# Fitting a minibinder to a DUF433 protein

How can a small helical binder cover an oily patch that sits among charges? The target, a DUF433 domain-containing protein from unclassified Caudoviricetes, presents nonpolar side chains edged by acidic ones, along with a basic stretch. Burying nonpolar surface is generally favorable, but taking water away from a charge is costly unless a partner replaces it. All structures here are models, and each outcome is a prediction drawn from them, not a measurement.

Target sequence: MRSKNQKVLGVHIDDYGRLTENADRLGLERSRLFSVMLDLLEGKITPATLKSPRKLKELYPSRKMNIRETQAHYDVLRKEFPDMERDDMIKELGITEAQYDVISGDALRRASRWIKRGYEEAEALSVKAKISPKMAKRALDIMKGSVSGTPDERKIMGVTR

Starting binder: SEEDEEAVRAGLRELARRAKSPESRRHLRRMAILLPAIVSNEEVARVNLPAIRERVAEIQRAPEEEKEARLAELQDRLEELRDEARRRR

Predicted complex (target, then binder):
Amino acid sequence: MRSKNQKVLGVHIDDYGRLTENADRLGLERSRLFSVMLDLLEGKITPATLKSPRKLKELYPSRKMNIRETQAHYDVLRKEFPDMERDDMIKELGITEAQYDVISGDALRRASRWIKRGYEEAEALSVKAKISPKMAKRALDIMKGSVSGTPDERKIMGVTR
Amino acid sequence: SEEDEEAVRAGLRELARRAKSPESRRHLRRMAILLPAIVSNEEVARVNLPAIRERVAEIQRAPEEEKEARLAELQDRLEELRDEARRRR
């Protein structure tokens, strides 16, 4: 059986309320507050750390990527820092290399190049272009006209229809 | 106001252009992301942009060795304001 890296913990109702209030006050997800408390008890952070929202968000980030928000952040960084290196962009955005390739359009650019060189099956394209099978399928569908793609996707891939 | 917003953007761009330390550049990159979220809430922006504008000007005049720490503090403030802007309507 597969198990998650999470366990359920029962807490007293009064303590649950206190957890909620403190998470809200610190701007953190409630589940992350357990990590904060343990780190305080173990001396890994200090009460002064709790006064820096920036440090708290660095140490205890939200787990969920918001694609729309990430795209907006990418657009701002590229506009304000046009020469910013790939690795710095990935680090600042807090995403994976694969996610960055999708956000930046690099995944579709690589797919288009290899499709033009004859890689017309999704599995082979995925391996050669180093993109996900789902992205390879989408790129092929756009090139073949089975899916319209967005205007930006079509521009990236050089599709005029 | 739009004047305060433009002054803040211009000041942050100037600081970014002149930043010498990797940490200062990282703070400024982060603040570039935060600012649009803050200004999207008109009340939060109206109340807070004048103070942010003054803080940016103070950082521009500060000794170079103090700039990184002051940028970190400003980033912390902008994080709070972004969170406030998301909560208030």

Each variant is made from and compared with the baseline, the best design so far, beginning with the starting binder.

## p.Asp76Glu

Binder Asp76, in helix 4, forms a salt bridge with target Arg54. What happens when glutamate extends this acid by one carbon?

Computed binding goes down, and the baseline stays. The variant has no reliable pose, so its contacts are unknown. Since the charge is unchanged, side-chain length probably matters here.

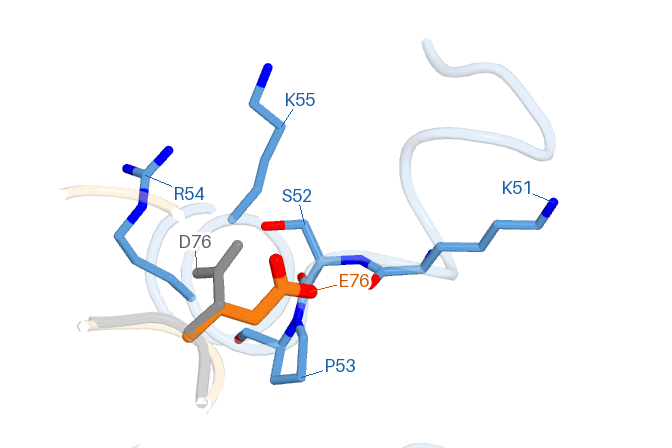
The p.Asp76Glu variant is laid onto the baseline pose, with the old side chain gray, the new one orange and target Lys51 through Lys55 blue. Throughout, dashed lines are the polar contacts of just the one model drawn; some don't hold up in repeat predictions, and the text doesn't count them.

## p.Ile33Pro

In helix 2, binder Ile33 rests against target His73 and Leu77. How does proline fare in its place?

Computed binding falls steeply, so isoleucine stays. The modeled placement is uncertain, but proline lacks a backbone amide hydrogen and may distort the helix while also giving up isoleucine's nonpolar contact.

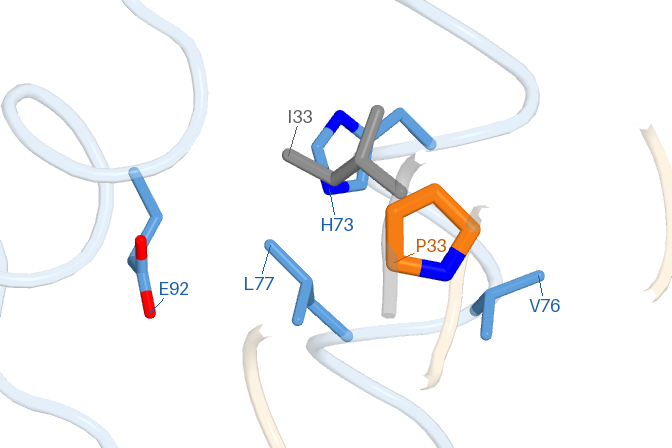
The p.Ile33Pro mutation appears with target His73, Val76, Leu77 and Glu92.

## p.Arg29Thr

Binder Arg29, in helix 2, lies along target Phe81, Met84 and Glu92 and pairs its charge with Asp88. What does threonine do here?

It brings computed binding down and is set aside. No dependable pose emerges. A plausible reason is that threonine is too short to cover the surface that arginine spans.

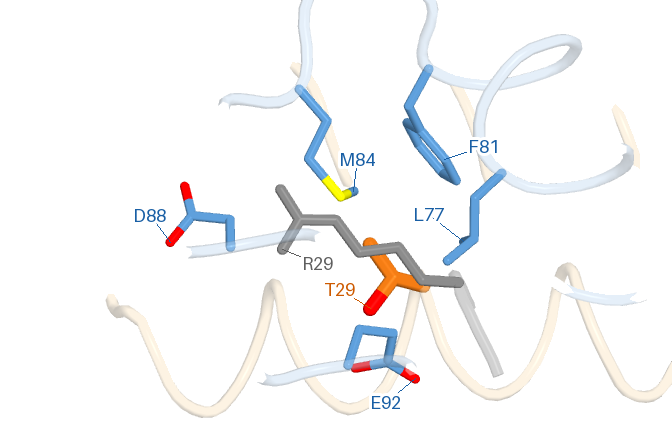
Target Leu77, Phe81, Met84, Asp88 and Glu92 are drawn around p.Arg29Thr.

## p.Asp83Gln

Binder Asp83, in helix 4, has no persistent contact with the target. What follows a change to neutral glutamine?

Computed binding drops sharply, and aspartate is retained. The variant cannot be placed with confidence, and the baseline's contacts do not explain the loss. Longer-range attraction to the target's basic stretch is one possibility.

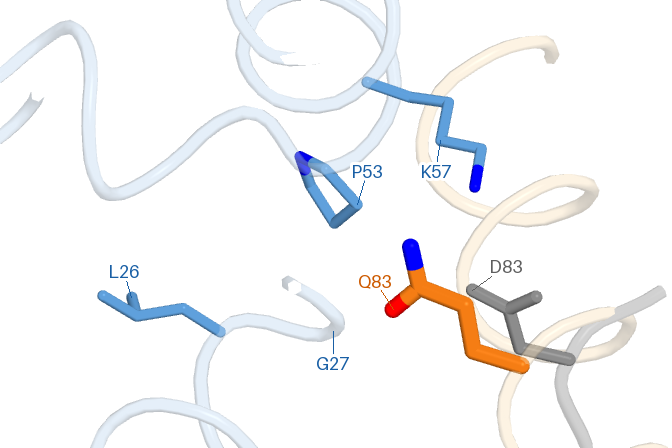
The p.Asp83Gln mutation is shown with target Leu26, Gly27, Pro53 and Lys57.

## p.Ala72Gln

Binder Ala72, in helix 4, just grazes target Arg54. How does a longer, polar glutamine compare?

The variant has lower computed binding and is dropped. Its pose is unresolved, so it is only an inference that glutamine crowds the arginine.

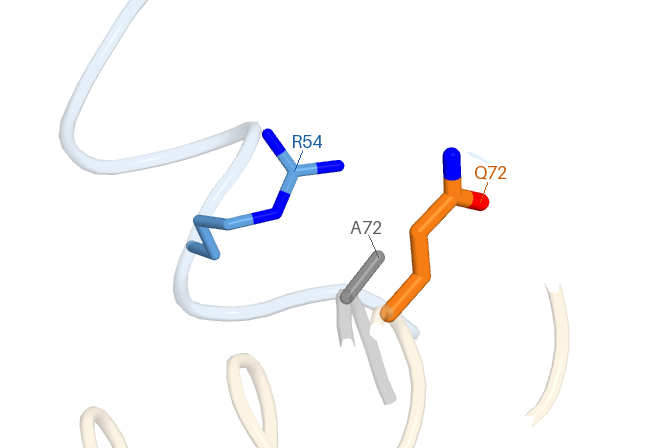
The p.Ala72Gln variant is overlaid on the baseline pose beside target Arg54.

## p.Arg13Asn

In helix 1, binder Arg13 forms a salt bridge with target Glu80 but also sits near the like charge of target Lys79. What is the net effect of asparagine?

Computed binding goes far down, so arginine remains. There is no trustworthy pose to inspect, but the salt bridge is probably worth more than any relief from repulsion.

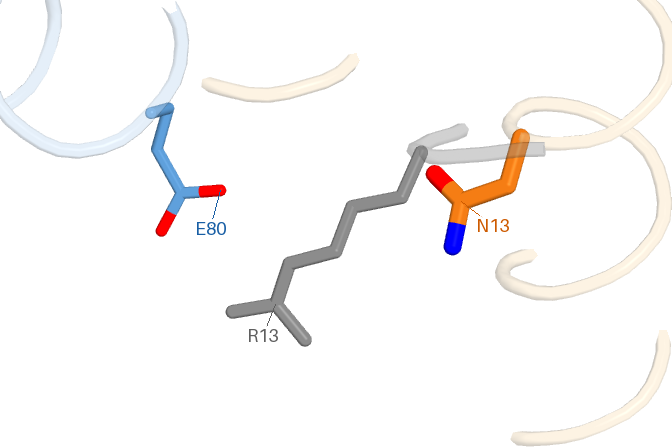
The p.Arg13Asn mutation is drawn with target Glu80.

## p.Ile33Ser

What if small, polar serine replaces binder Ile33, the helix 2 contact with target His73 and Leu77?

A large fall in computed binding leaves the baseline in place. The new contacts cannot be established. Because serine and proline are both costly, lost nonpolar bulk is a likelier common cause than helix distortion alone.

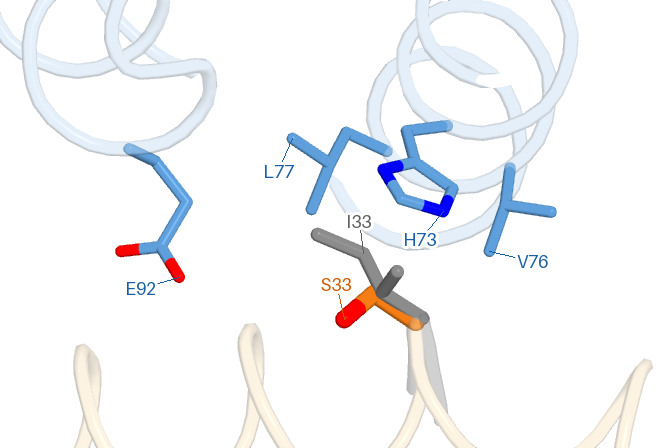
The p.Ile33Ser variant is laid onto the baseline pose with target His73, Val76, Leu77 and Glu92.

## p.Ala32Tyr

Binder Ala32, in helix 2, sits against target Phe81. What comes of exchanging its methyl group for tyrosine's aromatic side chain?

Computed binding declines, and alanine is kept. The complex has no well-defined arrangement. The space beside the target's ring may suit only a small residue.

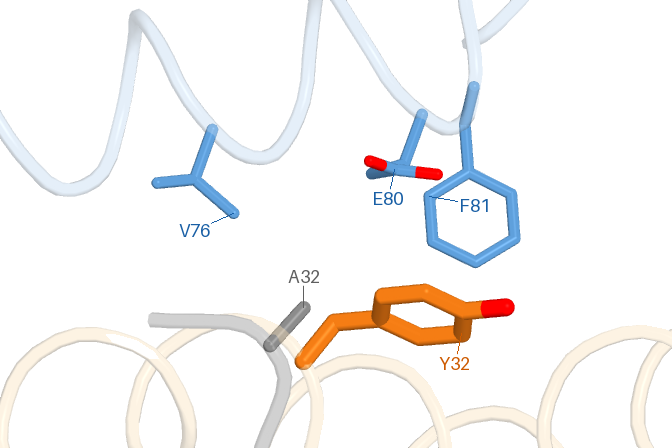
Target Val76, Glu80 and Phe81 accompany p.Ala32Tyr.

## p.Arg30Glu

Binder Arg30, in helix 2, makes only glancing contact with target Glu92. How does reversing its charge play out?

Computed binding goes down by a wide margin, and the mutation is discarded. No reliable pose confirms a cause, though a new acid could repel this acidic part of the target.

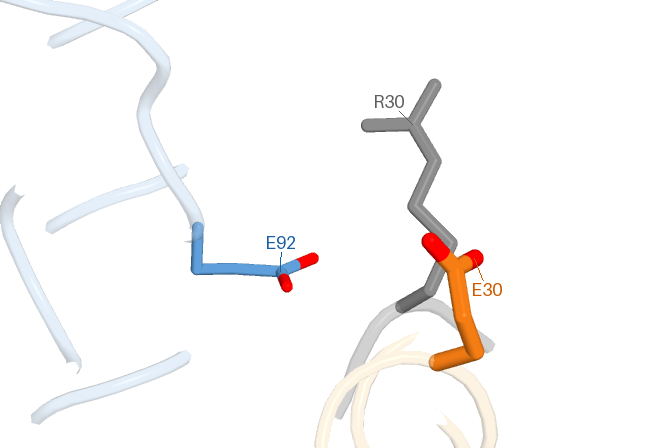
The p.Arg30Glu mutation appears beside target Glu92.

## p.Asp76Thr

Binder Asp76 pairs with target Arg54 from helix 4. What happens with uncharged threonine there?

Aspartate stays, because computed binding decreases. The variant's placement is uncertain, but threonine cannot form a salt bridge. Together with the glutamate result, this suggests that both charge and geometry matter.

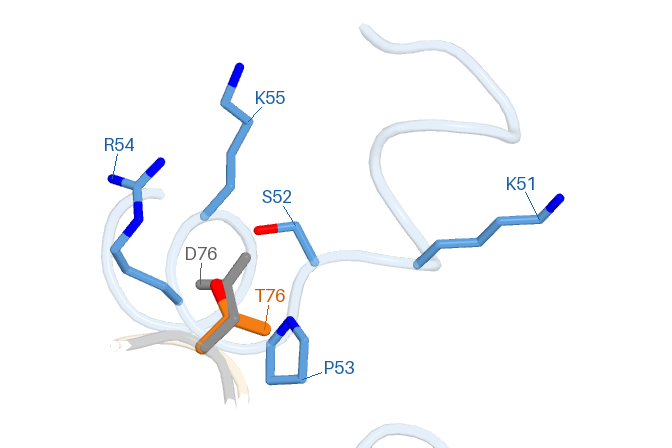
The p.Asp76Thr variant is superimposed on the baseline pose with target Lys51 through Lys55.

## p.Asp83Arg

Binder Asp83, in helix 4, lacks a steady target partner in the baseline. What does a long, positive arginine change?

Computed binding plunges, and the baseline holds. With no credible pose, contacts again offer no explanation. Both replacements remove a negative charge near target Lys57, which suggests an electrostatic role.

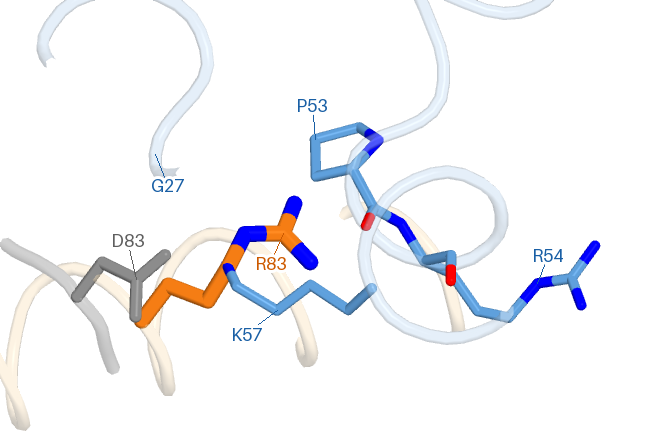
The p.Asp83Arg variant is overlaid on the baseline pose with target Gly27, Pro53, Arg54 and Lys57.

## p.Leu28Ile

Binder Leu28, in helix 2, only brushes target Phe81. What happens with its isomer, isoleucine?

Computed binding goes up greatly, and this variant becomes the baseline. Ile28 now sits against Phe81, perhaps because branching closer to the backbone fits the ring better. Elsewhere, binder Arg29 loses contact with target Glu92, and binder Arg86 loses its salt bridge to target Glu69. The closer nonpolar fit appears to outweigh those losses.

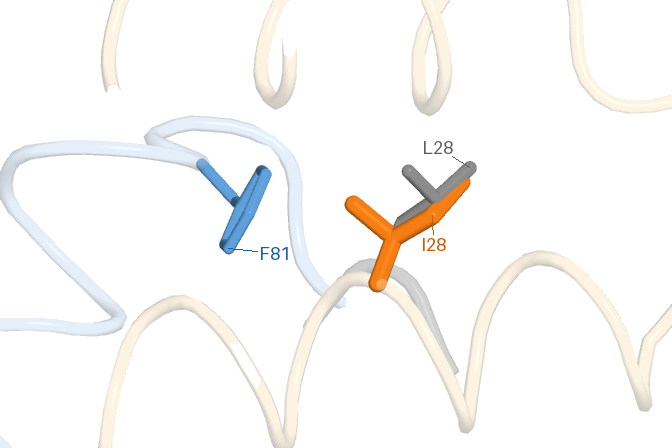
The p.Leu28Ile mutation is shown with target Phe81.

## p.Glu14Asp

Binder Glu14, in helix 1, makes no lasting target contact. Does shortening it to aspartate matter?

Computed binding stays about level, and the mutation is not carried forward. Asp14 also lacks a steady partner, which may explain the indifference. Binder Arg9 gains contact with target Glu80, without evident benefit.

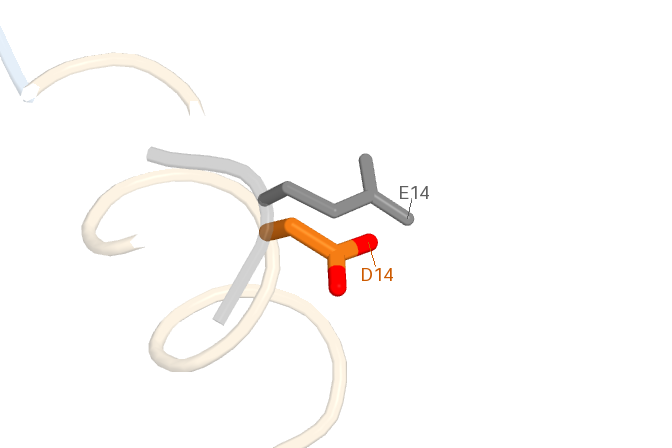
The p.Glu14Asp mutation is shown with no target residue close enough to draw.

## p.Arg82Asn

Binder Arg82, in helix 4, lies near target Lys57, which is also positive. What is the effect of asparagine here?

Computed binding rises, and the mutation joins p.Leu28Ile in the baseline. Asn82 has no steady target contact itself. However, binder Ala72 gains a backbone hydrogen bond to target Arg54, and binder Glu79 settles against target Pro53 and Arg54. Removing the repulsion probably lets helix 4 sit closer.

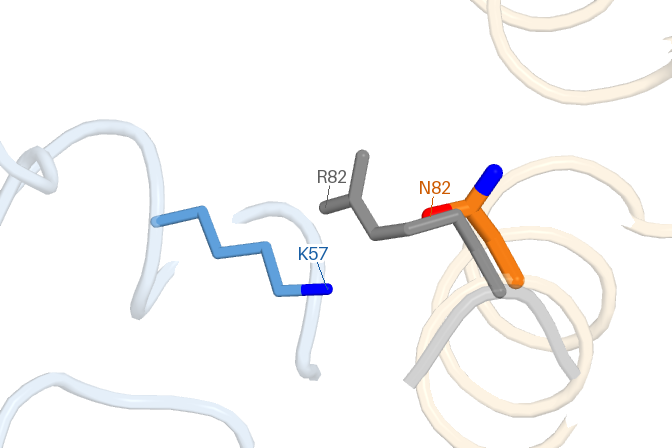
Target Lys57 is drawn beside p.Arg82Asn.

## p.Arg29Tyr

In this baseline, binder Arg29 reaches from helix 2 across target Leu77, Phe81, Met84 and Asp88, forming a salt bridge with the aspartate. How does tyrosine compare?

Computed binding is essentially unchanged, so arginine stays. Tyr29 lies against target Phe81, Met84, Asp88 and Glu92, without the salt bridge or the Leu77 contact. Read alongside threonine, this suggests that broad coverage matters and positive charge is optional.

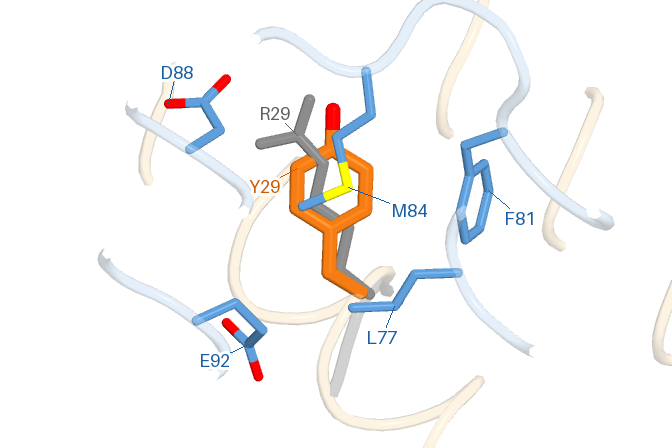
The p.Arg29Tyr mutation appears with target Leu77, Phe81, Met84, Asp88 and Glu92.

## The resulting design: p.Leu28Ile/p.Arg82Asn

The best design overall carries p.Leu28Ile/p.Arg82Asn. Its computed binding is far above that of the starting binder, and its interface is modeled with confidence.

Final sequence: SEEDEEAVRAGLRELARRAKSPESRRHIRRMAILLPAIVSNEEVARVNLPAIRERVAEIQRAPEEEKEARLAELQDRLEELNDEARRRR

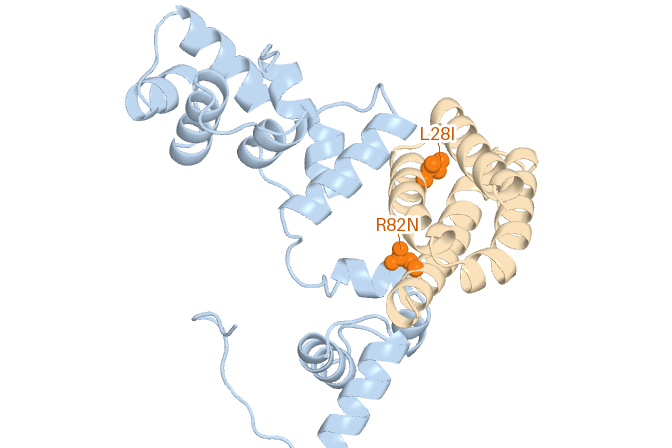
The whole complex shows the target in pale blue and the binder in pale orange, with the p.Leu28Ile/p.Arg82Asn side chains as orange spheres.

## What this target wants

The predictions favor a close nonpolar fit around target Phe81, supplied by binder Ala16, Ile28, Arg29 and Ala32. Isoleucine is preferred to leucine at 28 and alanine to tyrosine at 32, while 29 suits a large side chain, either arginine or tyrosine. Binder Ile33 adds hydrophobic bulk against target His73 and Leu77.

Around that patch, they favor complementary charge. In the final model, binder Arg9 and Arg13 pair with target Glu80. On helix 4, binder Asp76 pairs with target Arg54 and hydrogen-bonds to target Ser52, while binder Glu79 and Asp83 pair with target Lys57. Neutral asparagine suits binder position 82.

On the binder, the predictions argue against proline or serine at 33, a short side chain at 29, added bulk at 32 or 72, an acid at 30 and positive charge at 82. They also disfavor replacing Arg13, Asp76 or Asp83, even though Asp83 shows no steady contact in the starting model.